Side-chain swaps in a nanobody against a PIN domain-containing protein

The target, a PIN domain-containing protein or possibly one domain of it: MSELYFFDTYAFFEIINGNLNYKKYEEVNVITTVFNLAELNYGLKKEKDEKSANEITEKYRAFLVEVTLDDVKEAMSLKIKNKQMSIPDVIGYIIAKKYNAKFLTGDKEFKDKHNVEFVK

The starting nanobody: QLQLVESGGGLVQAGGSMRLSCAASGSFNSLWMGWHRQAPGKQRELVAAIIKSSTSYDDSVKGRFTISRDNTKNTVYLQMNSLKVEDTAVYYCARLARDDNINRLYWGQGTQVTVSS

Backbone model:
């Protein structure tokens, strides 16, 4: 419960959709980036009305961590070596590493990476 | 604005011990506090972190370094034992704290630790 987690976009959707495998992550310390919340907001706007999507996304504002240009540069070095990984995912992974946070994801591309919590 | 001031660095013989302190000015509840180090020509790397009572360490310092906090003094400590020449670096404390609508990482000015053989 005192550990720090980085929530990727998949994790947010699983929590919102009530996946029981994600229930314990409703009470952990959480960080994320504006790029993950952008993906969340877009996905919610495809499924719900604009007002609902914005209200749901707003609940997670407190989790936002600043992404610097140096963070981006480091993430893109990882991206070049892992072209199948999305830009938000590689940025999120680098941010998680920066804080020694566990990267919470359902994306199998990260399953065996250092400090990843893979949950489907 | 949050200001972080490190102290306690200096010259120490290999095998020795040193304690670094990091005092913060201002009022905050930091989500995360940590110590980083940067050796000449190398990237800054995380050494130790603390969230509430949970601690984590880089493998190179496990069993030798201990991070702790004193909330009454708003201070974070790094106790470094069994120091090695490769521990020579500038040590920076850092805190992740909310600034308006975003959590921002704040850095101290750094303190030099030099371990001589």
């Amino acid at each position: 419960m005192s550990e720090l987690y980085f929530f990727d976009t998949y994790a947010f959707f699983e929590i919102i959709n009530g996946n029981l495998n994600y229930k314990k992550y409703e009470e952990v310390n959480v960080i994320t980036t504006v790029f993950n919340l952008a993906e969340l907001n877009y996905g919610l706007k495809k499924e719900k009305d604009e007002k609902s999507a914005n209200e749901i996304t707003e609940k997670y504002r407190a989790f936002l961590v600043e992404v610097t240009l140096d963070d981006v540069k480091e993430a893109m070095s990882l991206k070049i070596k892992n072209k199948q990984m999305s830009i938000p995912d590689v940025i999120g992974y680098i941010i998680a590493k920066k804080y020694n946070a566990k990267f919470l994801t359902g994306d199998k591309e990260f399953k065996d990476k250092h400090n990843v919590e893979f949950v489907k | 604005q949050l200001q972080l001031v490190e102290s306690g660095g200096g010259l120490v013989q290999a095998g020795g011990s040193m304690r670094l302190s990091c005092a913060a000015s201002g009022s905050f509840n930091s989500l995360w506090m940590g110590w980083h180090r940067q050796a000449p020509g190398k990237q800054r790397e995380l050494v130790a972190a603390i969230i509430k009572s949970s601690t984590s360490y880089d493998d190179s310092v496990k069993g030798r370094f201990t991070i702790s906090r004193d909330n009454t003094k708003n201070t974070v400590y790094l106790q470094m034992n069994s120091l090695k020449v490769e521990d020579t670096a500038v040590y920076y404390c850092a805190r992740l704290a909310r600034d308006d609508n975003i959590n921002r990482l704040y850095w101290g000015q750094g303190t030099q630790v030099t371990v001589s053989s």

In the starting model, the binder's CDR3 loop runs along the target from Arg61 and Ala62, in a helix, into a loop carrying Leu64, Val65 and Glu66. Binder Trp32, Leu96 and Leu105 gather around the target's helical Tyr99. CDR2 meets target Ser2, the strand residues Leu4 and Asn29, and Asn100. Numbering is sequential along each chain, with no antibody scheme.

All structures and outcomes here come from comparing computed models, and none is measured. Each mutant is built on and compared with the incumbent, the best design so far.

What happens when the binder's CDR3 takes the swap leucine 105 to arginine?

Result: The mutant ranks lower and is set aside. Leucine rests against target Tyr99, whereas the arginine version cannot be placed reliably. A charged group may be a poor substitute for a hydrophobic one beside that ring.

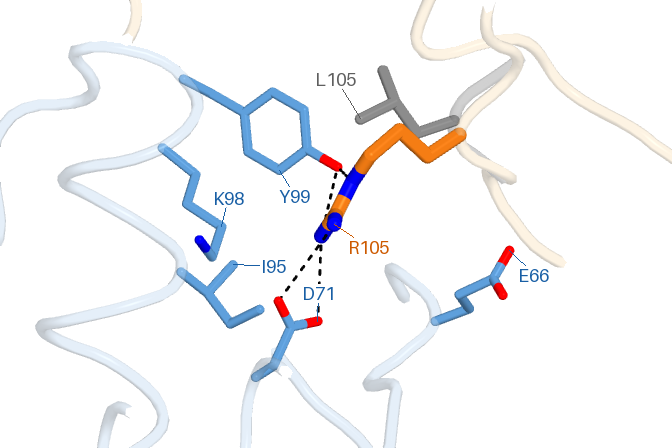
Leucine 105 to arginine, with the old side chain gray, the new one orange and target residues, including Glu66, Lys98 and Tyr99, blue. Each close-up shows one of several predicted models, with close polar atoms joined by dashes; only those that persist from model to model count as bonds in the text.

How does leucine 31 to isoleucine in CDR1 fare together with leucine 105 to tyrosine in CDR3?

Result: The pair ranks far lower. The original leucines touch target Asn29 and Tyr99, respectively, and the mutant has no dependable pose. Altered branching at 31 or extra bulk at 105 could spoil the fit, but their effects cannot be separated.

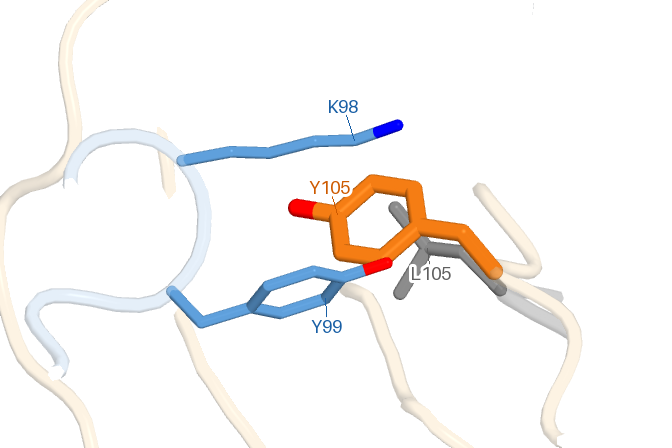
Leucine 105 to tyrosine, beside target Lys98 and Tyr99.

What follows from isoleucine 51 to glutamine in CDR2 plus asparagine 103 to glutamate in CDR3?

Result: Predicted binding is much weaker. In the incumbent, Ile51 lies against target Leu4 and Asn29, while Asn103 hydrogen-bonds to the target backbone at Ala62, Leu64 and Glu66. The mutant's placement is uncertain. Plausibly, a polar group suits Leu4 poorly, or a carboxylate cannot stand in for an amide that donates hydrogen bonds.

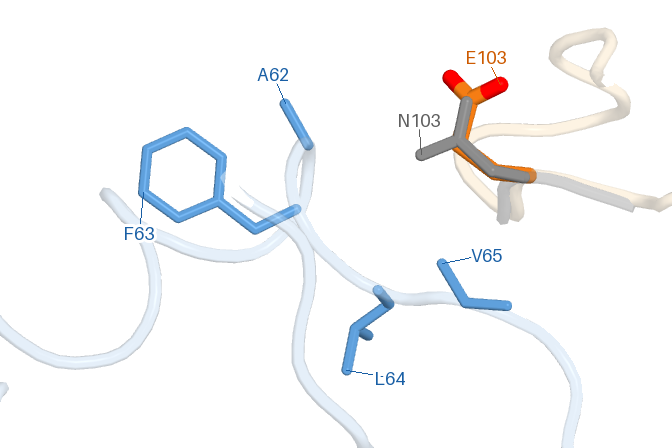
Asparagine 103 to glutamate, laid onto the earlier design's pose, with target Ala62, Phe63, Leu64 and Val65.

What if CDR2 carries both isoleucine 51 to alanine and serine 56 to isoleucine?

Result: This mutant ranks lower, so the starting design remains the incumbent. Alanine does not keep isoleucine's contacts with target Leu4 and Asn29, and Ile56 merely leans on target Asn100, where serine makes a hydrogen bond. Either loss could account for the drop.

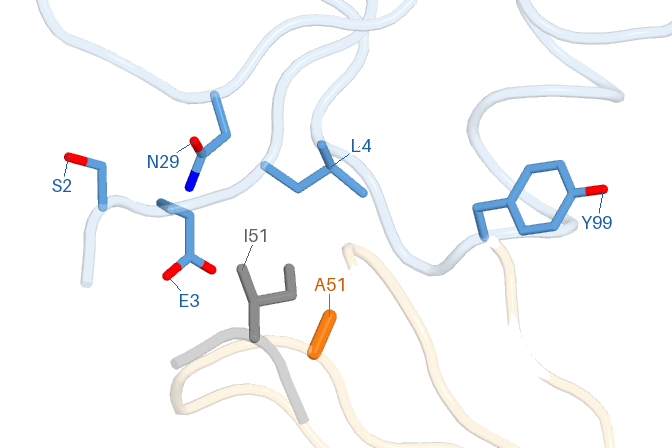
Isoleucine 51 to alanine, with target residues including Leu4 and Asn29.

How does serine 54 to tryptophan, in CDR2, affect the design?

Result: It is predicted to bind more tightly and becomes the incumbent. Serine touches target Ser2, while tryptophan lies against Glu3 in the adjoining strand. The broad indole ring probably covers more of the target's N-terminal segment than a small side chain can.

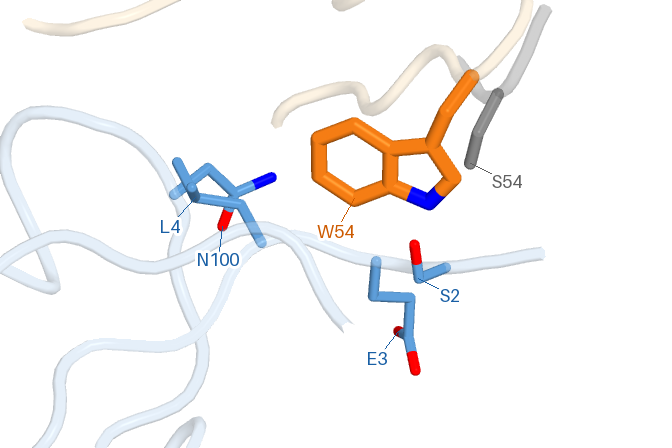
Serine 54 to tryptophan, near target Ser2, Glu3, Leu4 and Asn100.

What does arginine 104 to lysine do in CDR3?

Result: The ranking is essentially unchanged, and the incumbent keeps arginine. Lysine still sits against target Glu66, though without arginine's salt bridge. That particular pairing seems dispensable when the side chain stays long and positive.

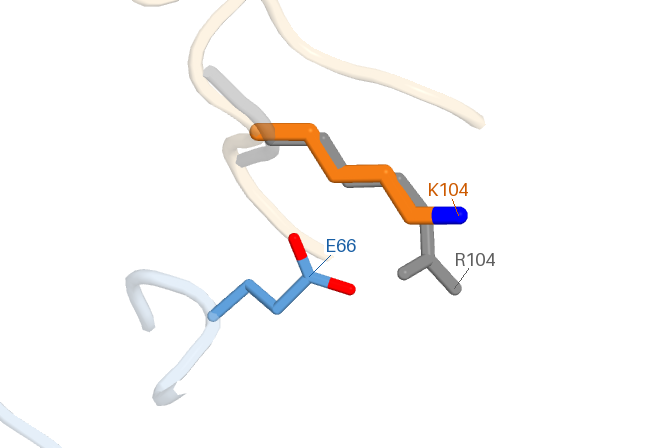
Arginine 104 to lysine, beside target Glu66.

Where does a mutant with isoleucine 51 to threonine in CDR2 and arginine 104 to tyrosine in CDR3 land?

Result: It ranks far below the incumbent. Ile51 contacts target Leu4 and Arg104 pairs with target Glu66, but the mutant gives no trustworthy arrangement to compare. Reduced hydrophobic surface and lost charge are both possible causes.

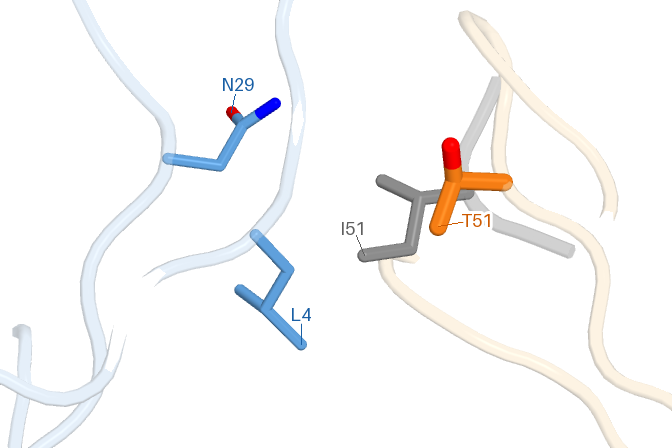
Isoleucine 51 to threonine, with target Leu4 and Asn29.

What is the effect of arginine 104 to glutamine in CDR3?

Result: The mutant is predicted to bind more weakly and is dropped. Glutamine stays against target Glu66 without a salt bridge. New contacts, from binder Ile51 to target Asn29 and binder Trp54 to target Ser2, do not compensate. Since lysine also lacks the bridge yet holds its rank, positive charge near Glu66 is probably what counts.

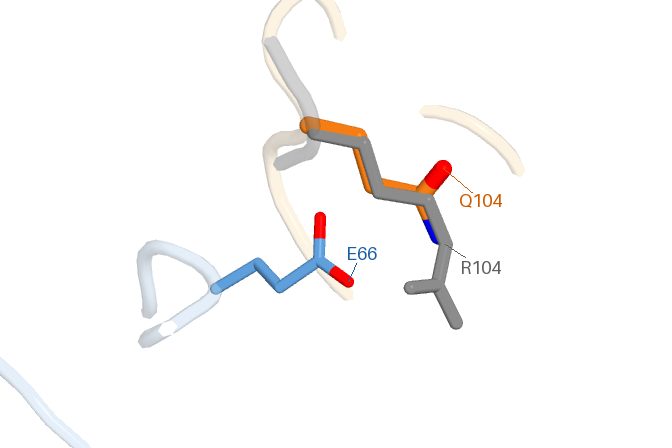
Arginine 104 to glutamine, beside target Glu66.

How does the design respond to alanine 97 to valine in CDR3?

Result: It ranks higher, and Val97 joins Trp54 in the incumbent. Neither alanine nor valine touches the target consistently. Elsewhere, the binder's framework His36 gains a hydrogen bond to the backbone of target Lys98, binder Leu105 settles against that same lysine, and binder Asn103 loses its packing with target Val65. The branched valine may act indirectly by adjusting how the loop sits.

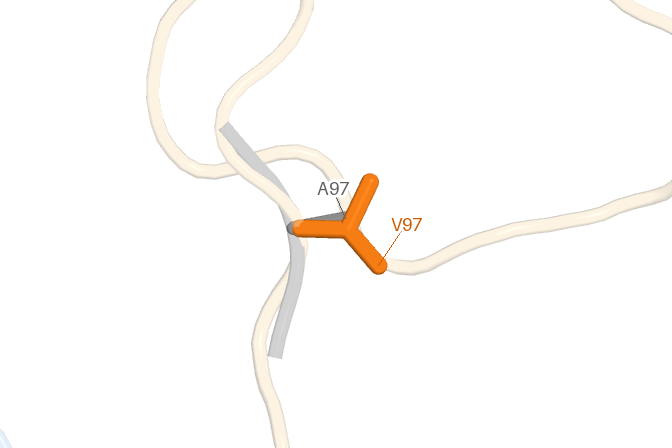
Alanine 97 to valine, with no target residue near enough to draw.

What comes of tyrosine 57 to phenylalanine in CDR2 combined with isoleucine 102 to aspartate in CDR3?

Result: Much weaker binding is predicted. Tyr57 only grazes target Asn100, whereas Ile102 spans target Leu64, Val65 and Glu66. No convincing pose emerges for the mutant. Aspartate looks ill suited to hydrophobic residues next to an acid, although the accompanying swap may contribute.

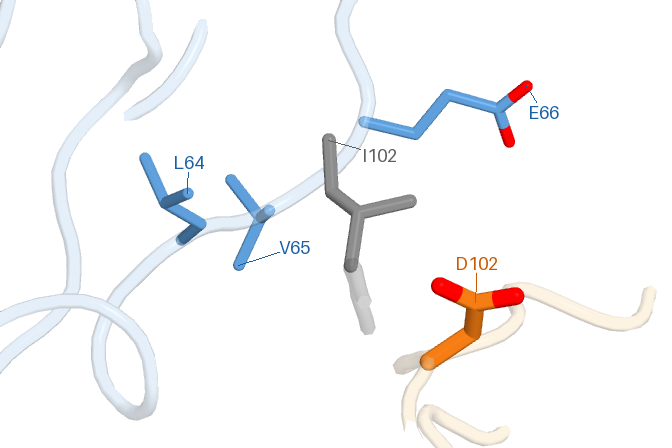
Isoleucine 102 to aspartate, laid onto the earlier design's pose, with target Leu64, Val65 and Glu66.

What happens with serine 53 to threonine in CDR2?

Result: The mutant ranks about level, so serine stays. Threonine's added methyl group accompanies a firmer contact with target Met1, which serine only brushes. Chain ends are often mobile, which may be why this brings no clear benefit.

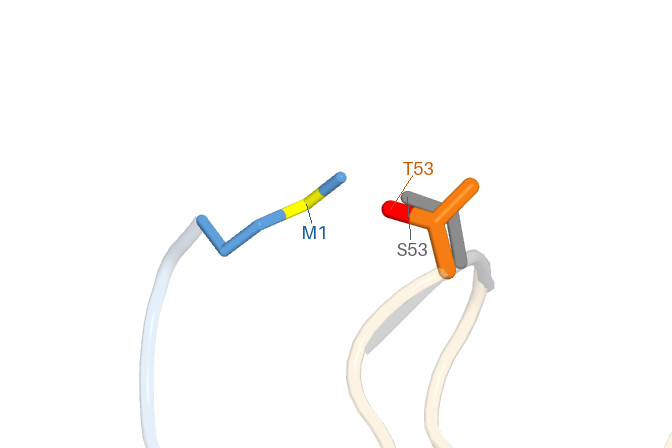
Serine 53 to threonine, next to target Met1.

How does isoleucine 102 to methionine, in CDR3, compare with the incumbent?

Result: It ranks lower. Methionine keeps contact with target Leu64 and Glu66 but loses Val65, and binder Trp54 comes away from target Leu4. Hydrophobic character alone appears insufficient here, and isoleucine's compact, branched shape may fit the target loop better.

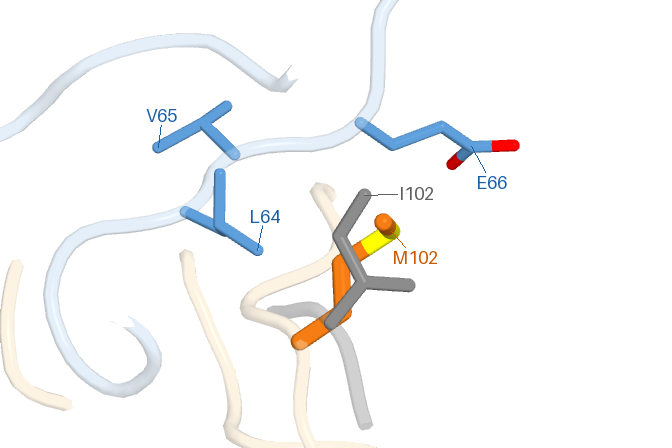
Isoleucine 102 to methionine, with target Leu64, Val65 and Glu66.

What if CDR3 takes asparagine 103 to leucine?

Result: Predicted binding weakens. Leucine preserves the main-chain pairing with target Leu64 and Glu66 and adds contact with Val65, but its side chain cannot make asparagine's hydrogen bonds to the Ala62 and Leu64 backbone. Binder Arg98 picks up a bond to the Ala62 backbone, while binder His36, Leu105 and Trp54 lose interactions with target Lys98 or Leu4. The amide may help align the wider interface.

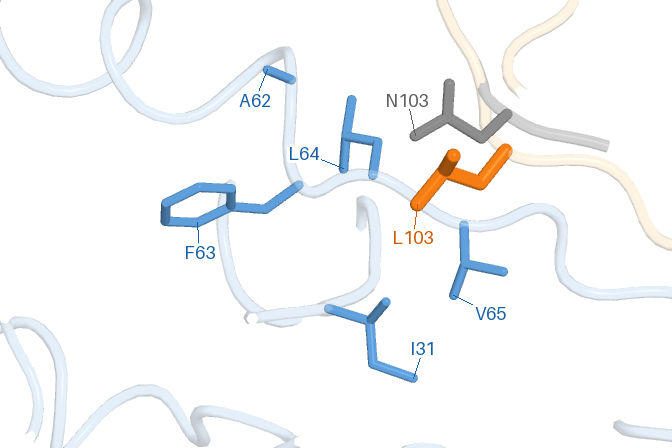
Asparagine 103 to leucine, with target Ile31 and Ala62 through Val65.

What does asparagine 103 to tyrosine do at the same position?

Result: This mutant also ranks lower, and asparagine stays. Like leucine, tyrosine keeps the main-chain pairing and touches target Val65 but gives up the side-chain hydrogen bonds. The same interactions of binder His36, Trp54 and Leu105 disappear. Together these mutants suggest that extra packing cannot replace a small amide bonded to the target backbone.

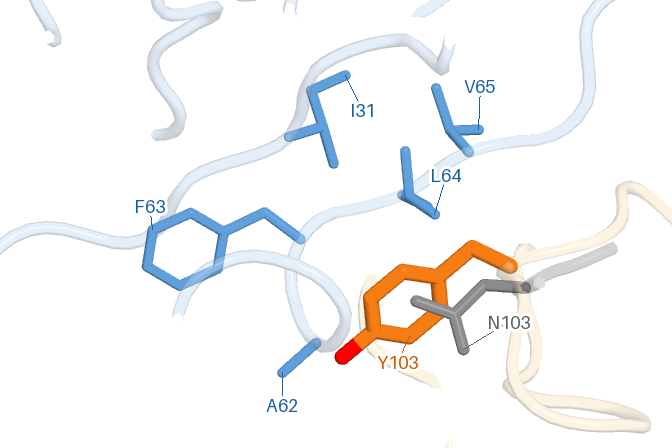
Asparagine 103 to tyrosine, with target Ile31 and Ala62 through Val65.

How do tryptophan 32 to isoleucine in CDR1 and leucine 96 to valine in CDR3 fare together?

Result: They rank far lower. Trp32 lies against target Tyr99 and hydrogen-bonds to its backbone, while Leu96 bridges target Val65 and Tyr99. The mutant's position is unresolved. Both replacements are smaller, so either could leave Tyr99 poorly covered, and isoleucine has no side-chain donor.

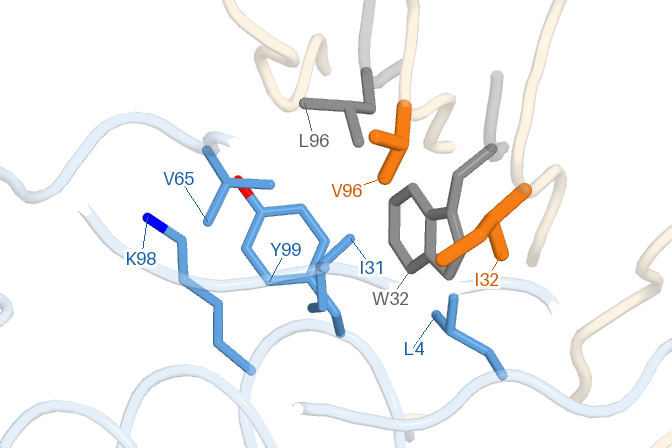
Tryptophan 32 to isoleucine and leucine 96 to valine, with target residues including Val65, Lys98 and Tyr99.

What follows when CDR3 carries leucine 96 to tyrosine and asparagine 103 to serine?

Result: The design is predicted to bind much more weakly. Its contacts cannot be read with confidence. Tyrosine may crowd the space that leucine occupies by target Val65 and Tyr99, and serine may be too short for asparagine's bonds to the target backbone. Neither swap is tested alone.

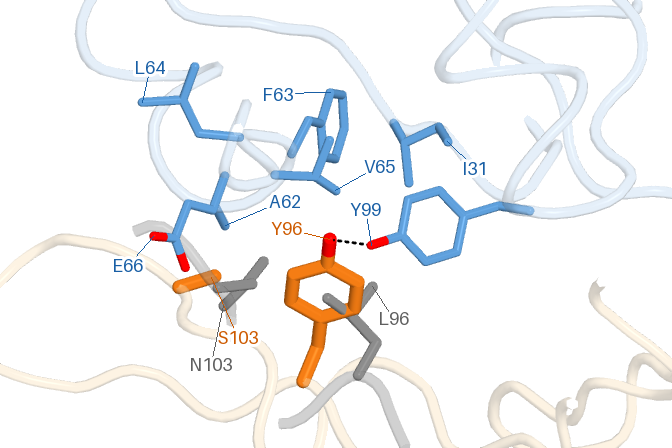
Leucine 96 to tyrosine and asparagine 103 to serine, with target Ile31, Ala62 through Glu66, and Tyr99.

What is the effect of tryptophan 54 to serine in CDR2, now that Val97 is present?

Result: The reversal ranks lower, so tryptophan is retained. In this incumbent Trp54 stretches across target Met1, Ser2, Glu3 and Leu4, while serine hardly reaches Ser2. A new hydrogen bond from binder Lys52 to target Asn29 does not make up the difference, which supports the value of broad coverage here.

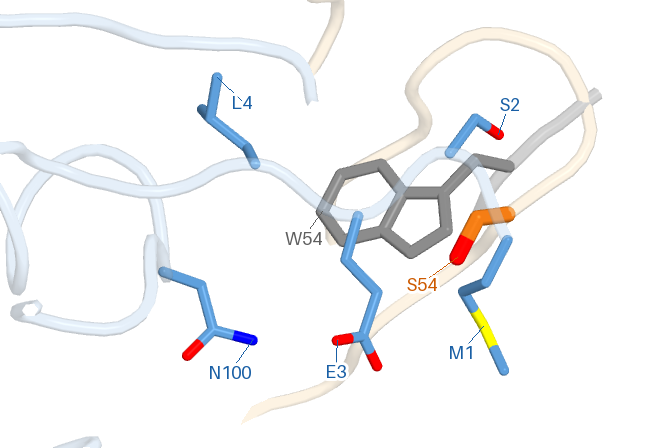
Tryptophan 54 to serine, with target Met1 through Leu4 and Asn100.

Where does the binder land with asparagine 29 to aspartate in its CDR1 and arginine 104 to lysine in CDR3?

Result: Tighter binding is predicted, and both swaps enter the incumbent. Binder position 29 has no lasting contact with the target before or after, and Lys104 touches target Glu66 without the salt bridge. Lysine alone is neutral in an earlier background, which hints at a role for Asp29 or the combination. The contacts do not explain the gain.

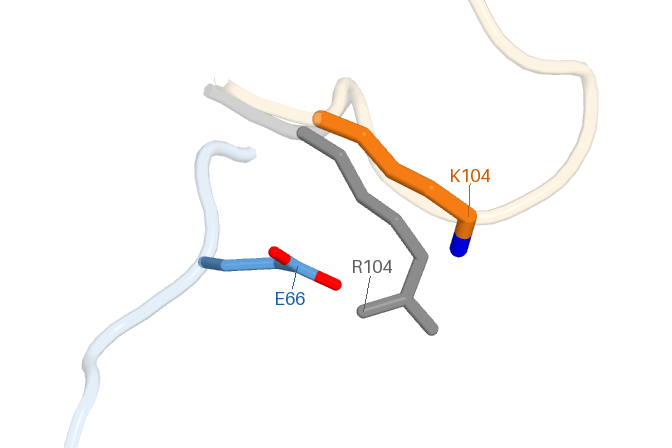
Arginine 104 to lysine, next to target Glu66.

What happens with tryptophan 32 to tyrosine in CDR1?

Result: The mutant ranks far lower and is discarded. Tyrosine still rests on target Tyr99 but loses the hydrogen bond to its backbone. Binder His36 also loses its bond to target Lys98, and binder Trp54 its contact with target Leu4. An aromatic ring alone seems inadequate, probably because the indole supplies both shape and a well-placed donor.

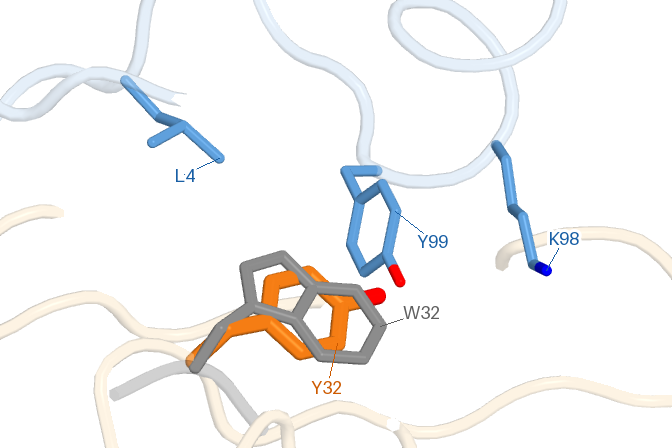
Tryptophan 32 to tyrosine, with target Leu4, Lys98 and Tyr99.

The best design overall: QLQLVESGGGLVQAGGSMRLSCAASGSFDSLWMGWHRQAPGKQRELVAAIIKSWTSYDDSVKGRFTISRDNTKNTVYLQMNSLKVEDTAVYYCARLVRDDNINKLYWGQGTQVTVSS

It carries asparagine 29 to aspartate, serine 54 to tryptophan, alanine 97 to valine and arginine 104 to lysine. It ranks far higher than the starting nanobody, and its interface is predicted with confidence.

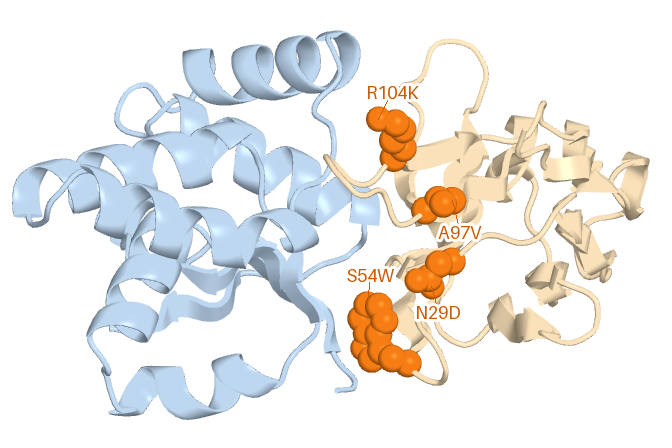
The whole final complex, with the target pale blue, the binder pale orange and the side chains that differ from the start as orange spheres.

The predictions favor a binder that hydrogen-bonds to this target's exposed backbone and packs closely around it. Along target Ala62 to Glu66, that means a small amide at binder 103, branched isoleucine at 102 and a positive side chain, arginine or lysine, at 104. Around target Lys98 and Tyr99, it means tryptophan at binder 32 and leucine at 105, with His36 adding a bond to the backbone. At the target's N-terminus, a broad tryptophan at binder 54 is preferred to serine.

Binder Ile51, Ser56 and Leu96 also seem worth keeping, though they are changed only in paired swaps. Positions away from the contact surface can matter too, as with Val97 and possibly Asp29. The predictions argue against putting arginine at 105, removing the charge at 104, lengthening 102 to methionine, trading the amide at 103 for hydrophobic bulk, or replacing Trp32, even with tyrosine.